Mutations in a nanobody directed at a chicken lectin

The target was the 16 kDa beta-galactoside-binding lectin of Gallus gallus.

Target sequence: MEQGLVVTQLDVQPGECVKVKGKILSDAKGFSVNVGKDSSTLMLHFNPRFDCHGDVNTVVCNSKEDGTWGEEDRKADFPFQQGDKVEICISFDAAEVKVKVPEVEFEFPNRLGMEKIQYLAVEGDFKVKAIKFS

Starting nanobody, numbered sequentially along the chain: QWQLVESGGGLVQAGGSLRLSCTASGRIPSFKFAGWYRQTAGNEREWVAFIYGSGSIAYADSVKGRFTISRDNAKNTVYLQMNSLKPEDTAVYYCARGVRSGGRRRVKTYWGQGTPVTVSS

All structures and binding outcomes described here were predicted by computation, and none was measured in an experiment.

1. The Ser56Arg/Ala58Tyr variant's predicted affinity rose above that of the starting nanobody. In CDR2, Ala58 had rested against target Pro14; tyrosine kept that contact and added a hydrogen bond to target Gln13. Ser56 had hydrogen-bonded to target Glu115, whereas arginine only grazed target Gln13. Elsewhere, binder Lys32 gained a salt bridge to that glutamate. Tyrosine's longer reach may have helped, but the effects of the mutations were not separated. Both were carried forward as the running best.

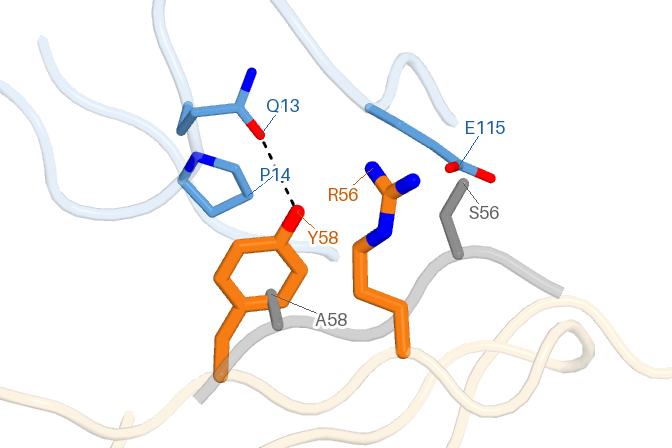
Ala58Tyr and Ser56Arg beside target Gln13, Pro14 and Glu115, with old side chains in gray, new ones in orange and target residues in blue. In every panel, a dashed line is a polar contact in that particular model; a bond that most other predictions lack is treated as absent in the text.

2. Judged against the running best, the Lys32Ile variant's modelled hold on the target was neither firmer nor looser. The CDR1 lysine had lain against target Gly113 and paired with target Glu115, while isoleucine made no lasting contact. Binder Arg106 also switched its salt bridge from target Glu71 to Glu65. The charge at position 32 appeared dispensable, perhaps because water competes well for exposed ion pairs. The mutation was not kept.

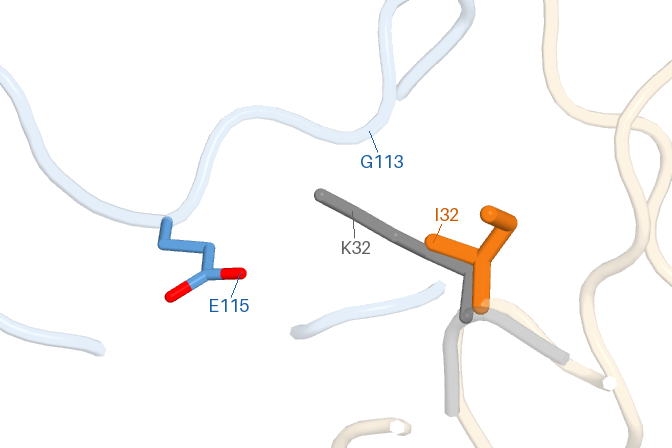
Lys32Ile with target Gly113 and Glu115.

3. For Tyr58Ala/Arg104Gly/Val107Thr, the predicted outcome was a large loss of affinity. Alanine still touched target Pro14 but could not hydrogen-bond to target Gln13. In CDR3, the more polar threonine preserved valine's main-chain hydrogen bond to target Arg111 but lost its packing against target Gly113. Position 104 had no stable partner before or after, although glycine could have loosened the loop. The loss could not be assigned to any one mutation, and all were discarded.

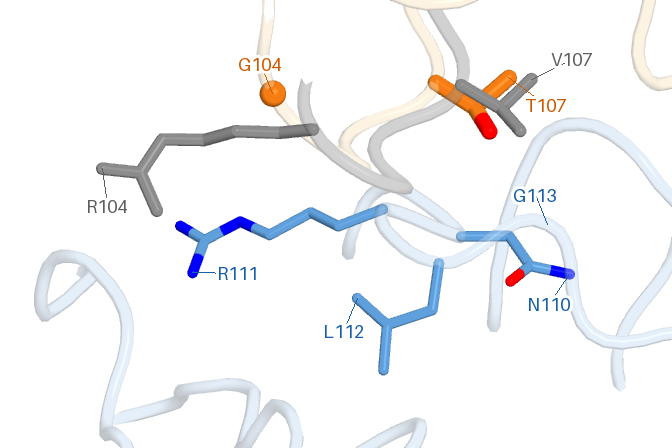
Val107Thr and Arg104Gly with the target segment from Asn110 to Gly113.

4. The Gly103Ser variant was predicted to bind about as tightly as the running best. Neither residue at this CDR3 position engaged the target consistently, so the added hydroxyl presumably had little to act on. The running best was unchanged.

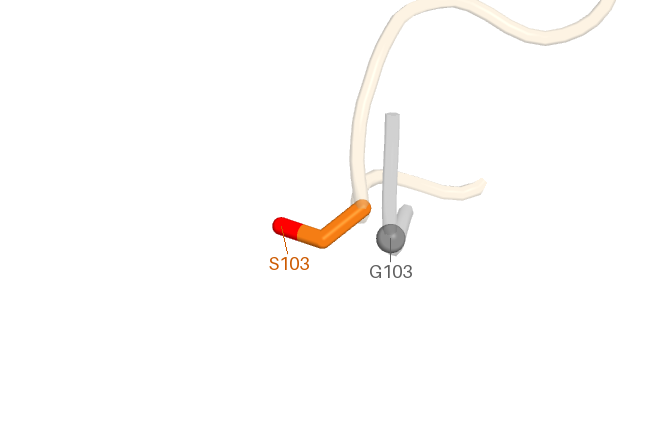
Gly103Ser, with no target residue near enough to be drawn.

5. With Phe33Val, predicted binding went down. The CDR1 phenylalanine had covered target Ala94 and Ala95, whereas valine reached only Ala94, and several surrounding contacts shifted. Alanines offer a low, nonpolar surface, which a broad ring probably buries better than a short, branched side chain. Phe33 was retained.

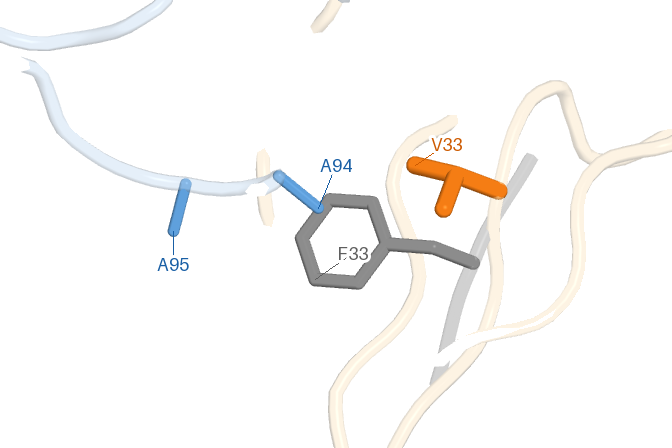
Phe33Val beside target Ala94 and Ala95.

6. The Lys32Ser/Phe33Trp variant's computed affinity stayed level with the running best. Tryptophan covered target Ala94 and Ala95, as phenylalanine had, and added a hydrogen bond to the Ala94 backbone. Serine gave up the lysine's contacts with target Gly113 and Glu115. A larger aromatic thus seemed acceptable at position 33, though a gain at one site might have masked a loss at the other. Neither mutation was adopted.

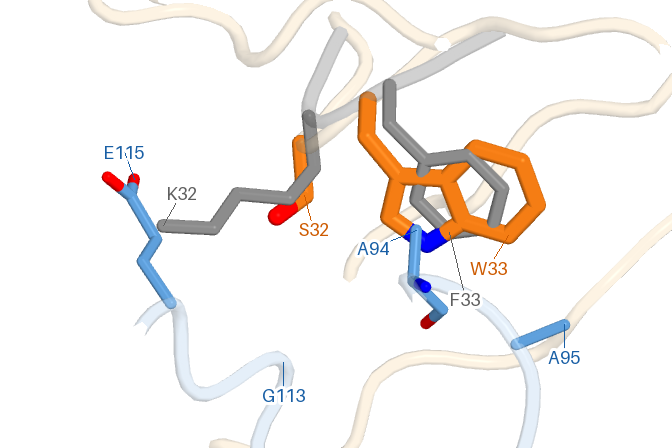
Phe33Trp and Lys32Ser with target Ala94, Ala95, Gly113 and Glu115.

7. Relative to the running best, the Phe33Val/Tyr52Pro/Tyr58Leu variant's predicted hold was far looser. Binder Phe33 had covered target Ala94 and Ala95, binder Tyr52 had lain against target Ala94 and Glu115, and binder Tyr58 had engaged target Gln13 and Pro14. The variant could not be placed reliably on the lectin, so its new contacts were unknown. Phe33Val had already been unfavorable alone; removing further rings and constraining CDR2 with proline plausibly compounded the damage. The variant was dropped.

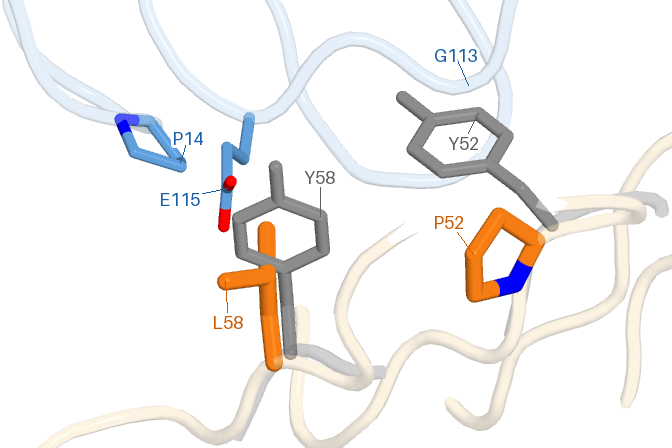
Tyr58Leu and Tyr52Pro with target Pro14, Gly113 and Glu115, the earlier binder superimposed on the new pose.

8. For Phe33Met/Val107Arg, the prediction was a steep fall in affinity. Phenylalanine had covered target Ala94 and Ala95, and valine had sat against target Gly113 while its backbone bonded to target Arg111. No trustworthy arrangement emerged for the new complex. Flexible methionine may have been a poor substitute for a ring, or arginine may have been unwelcome beside the target's own Arg111, but these possibilities could not be distinguished. Neither mutation was kept.

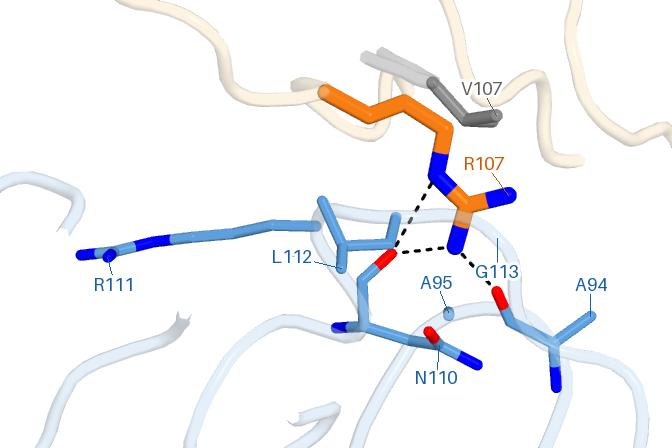
Val107Arg with target Ala94, Ala95 and Asn110 to Gly113.

9. The Lys32Ile/Gly103Ser/Arg106Tyr variant was predicted to bind more tightly than the running best. In CDR3, Arg106 had formed a salt bridge with target Glu71 while lying against the similarly charged target Arg111. Tyrosine kept the packing and hydrogen-bonded to target Arg111 and the backbone of target Glu71. Binder Ile32 touched target Gly113 without the lysine's salt bridge, and binder Ser103 found no regular partner. Since the first two mutations had each been neutral alone, relief of charge repulsion at 106 was a plausible explanation, although a joint effect was not excluded. All three entered the running best.

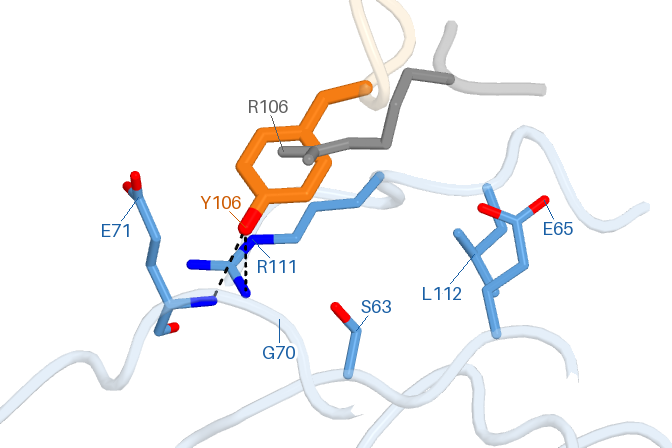
Arg106Tyr among target Ser63, Glu65, Gly70, Glu71, Arg111 and Leu112.

10. With Ser54Asn/Val107Glu, modelled binding stayed put. In CDR2, asparagine took over serine's hydrogen bond to target Glu115. Glutamate lost valine's packing against target Arg111 and Leu112 but preserved the main-chain bond to Arg111. Valine was therefore not indispensable, possibly because an acidic group suited the neighboring positive charge. The running best stood.

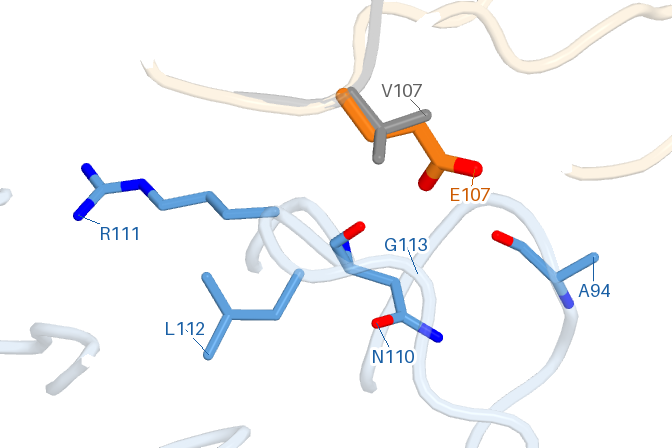
Val107Glu with target Ala94 and Asn110 to Gly113.

11. The Tyr58Ala/Tyr106Arg/Val107Pro variant's expected affinity sank far below the running best. Alanine lost contact with target Gln13 and scarcely reached target Pro14. Arginine paired with target Glu65 in place of tyrosine's contacts with target Glu71 and Arg111. Proline still touched target Arg111 but lost the main-chain hydrogen bond, consistent with its lack of an amide hydrogen. Any of these changes could have contributed, and none was carried forward.

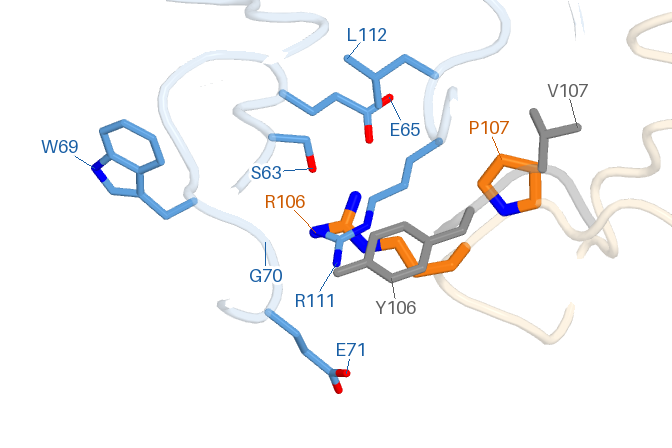
Tyr106Arg and Val107Pro with target residues including Glu65, Glu71, Arg111 and Leu112.

12. Set against the running best, the Tyr58Ala/Arg100Tyr/Ser103Gly variant's computed hold was about the same. Alanine retained contact with target Pro14 but not Gln13, CDR3 position 100 lost its salt bridge to target Glu65, and position 103 remained unengaged. Binder Arg56 meanwhile settled against target Pro14 and bonded to the backbone of target Glu115, which may have compensated. Tyr58 was evidently not required in every setting, but the variant was not adopted.

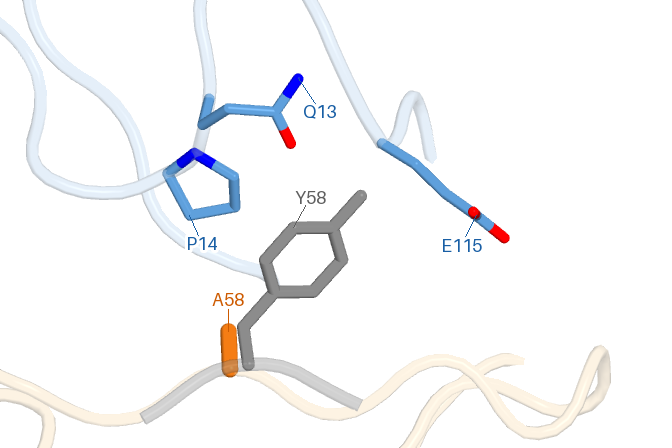
Tyr58Ala beside target Gln13, Pro14 and Glu115.

13. For Phe50Asn, the predicted result was a severe loss of affinity. The CDR2 phenylalanine had pressed against target Asp93 and Ala94, and with asparagine there the nanobody had no dependable binding orientation. Because this mutation came alone, it marked Phe50 as important to the modelled interface. A small polar amide probably could not replace the surface buried by the ring. Phe50 stayed.

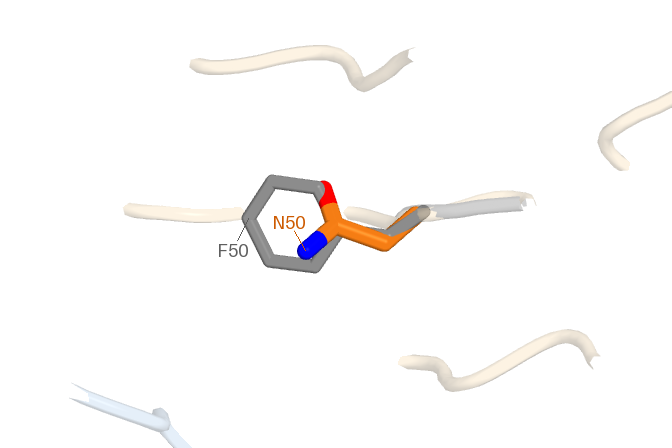
Phe50Asn, with the earlier binder superimposed on the new pose and no target residue within drawing range.

14. The Ile28Val variant was predicted to bind slightly more tightly than the running best. Neither side chain at this CDR1 position made persistent contact with the target. Elsewhere, binder Arg104 came to rest on target Glu71 and binder Thr109 on target Ala95, while binder Tyr106 lost its hydrogen bond to target Arg111. These mixed shifts did not clearly explain the small gain. Val28 joined the running best.

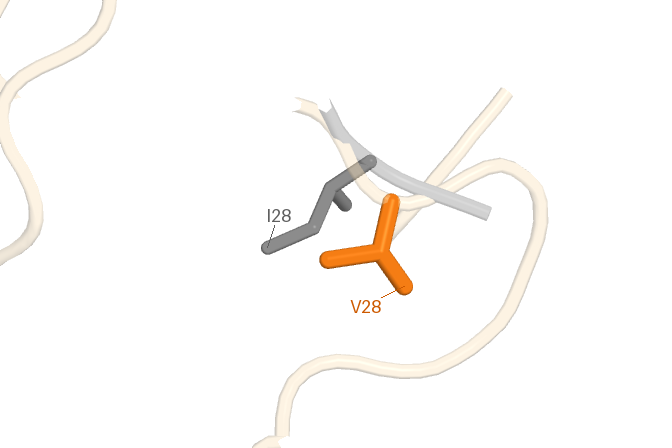
Ile28Val, with no target residue close enough to appear.

15. With Ile32Asn/Phe50Arg/Tyr52Phe, predicted binding went down sharply. Binder Ile32 had only brushed target Gly113, but binder Phe50 had covered target Asp93 and Ala94, and binder Tyr52 had met target Ala94 and Glu115. The new complex was too uncertain for its contacts to be read. Although arginine could in principle pair with target Asp93, the result was consistent with a need for the ring at position 50. The accompanying mutations may also have contributed, and all were rejected.

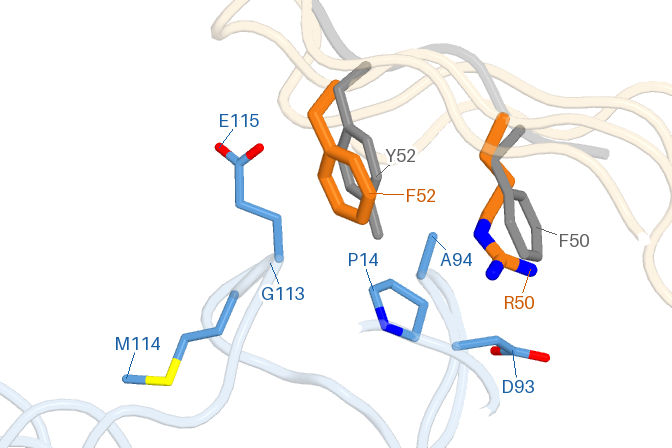
Tyr52Phe and Phe50Arg with target Pro14, Asp93, Ala94 and Gly113 to Glu115.

16. The Arg100Tyr variant's modelled affinity remained level with the running best. In this background the arginine had hydrogen-bonded to the backbone of target Leu112, whereas tyrosine had no lasting partner. That bond apparently mattered little, or was offset by a new salt bridge between binder Arg45 and target Glu96. Arg100 was retained.

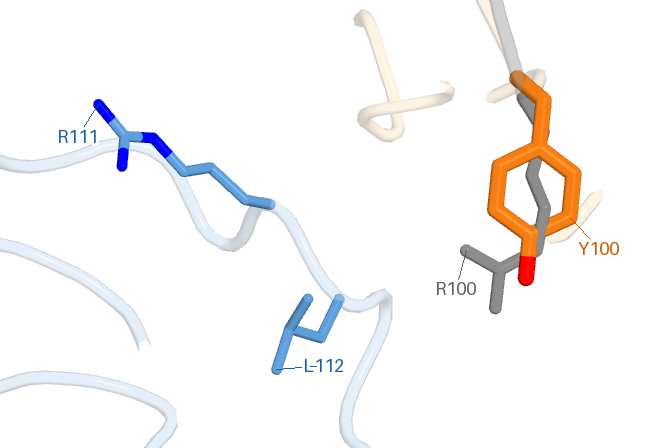
Arg100Tyr with target Arg111 and Leu112.

17. Compared with the running best, the Arg105Gly/Tyr106Arg variant's predicted hold was looser. Position 105 made no sustained contact in either form. Arginine at 106 still lay against target Arg111, but it lost tyrosine's bond to the backbone of target Glu71 and again brought positive charges together. This agreed with the repulsion suggested by variant 9, although glycine might also have altered the loop. Neither mutation was kept.

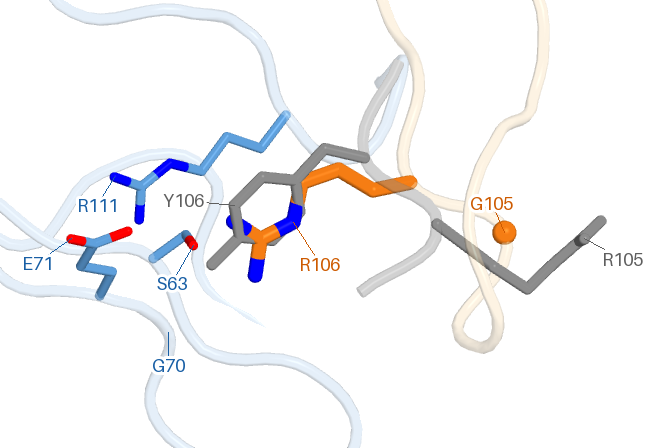
Tyr106Arg and Arg105Gly with target Ser63, Gly70, Glu71 and Arg111.

18. For Tyr58Trp, the predicted outcome was essentially no change in affinity. Tryptophan lay against target Gln13 and Pro14, as tyrosine had, but lacked the hydrogen bond to Gln13. The hydroxyl therefore seemed unnecessary when a ring supplied the packing. Tyr58 remained in place.

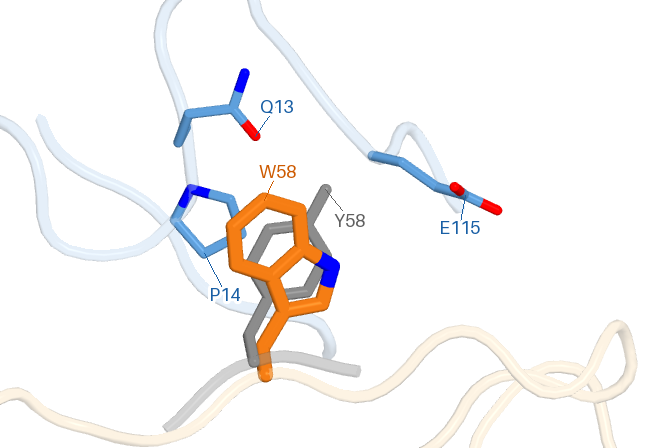
Tyr58Trp beside target Gln13, Pro14 and Glu115.

The best design overall was variant 14, which carried Ile28Val/Lys32Ile/Ser56Arg/Ala58Tyr/Gly103Ser/Arg106Tyr. Its interface was modelled with confidence, and it was predicted to bind far better than the starting nanobody.

Final sequence: QWQLVESGGGLVQAGGSLRLSCTASGRVPSFIFAGWYRQTAGNEREWVAFIYGSGRIYYADSVKGRFTISRDNAKNTVYLQMNSLKPEDTAVYYCARGVRSGSRRYVKTYWGQGTPVTVSS

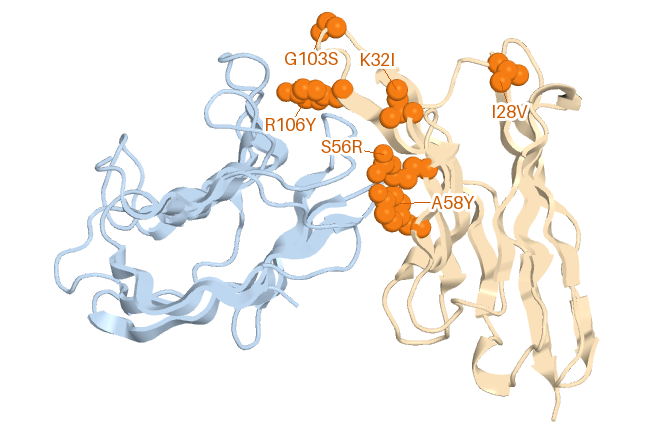
The whole final complex, with the target in pale blue, the binder in pale orange and side chains that differ from the start as orange spheres.

Taken together, the predictions favored aromatic cover for the target's Asp93, Ala94 and Ala95. The clearest preferences were for phenylalanine at binder position 50 and a large ring, phenylalanine or tryptophan, at 33. Binder Tyr52 and the framework residues Tyr37 and Trp47 completed this surface, although the first was never mutated alone and the others not at all.

Near target Arg111, the predictions favored designs with tyrosine over arginine at binder position 106, and with a residue at 107 able to keep the main-chain hydrogen bond. Valine served and glutamate was tolerated, but the bond alone did not rescue the variant containing threonine. Tyrosine or tryptophan at binder position 58 suited target Gln13 and Pro14, while alanine was tolerated in only one combination. Binder positions 32, 100 and 103 accepted substitution, and salt bridges from 32 and 100 appeared expendable.

The changes to avoid, on this computed evidence, were replacing the rings at binder positions 33 and 50 with nonaromatic side chains and removing several interface aromatics together. Positive charge at 106 or 107 and proline at 107 also looked unfavorable, with less certainty because each was examined only alongside other mutations.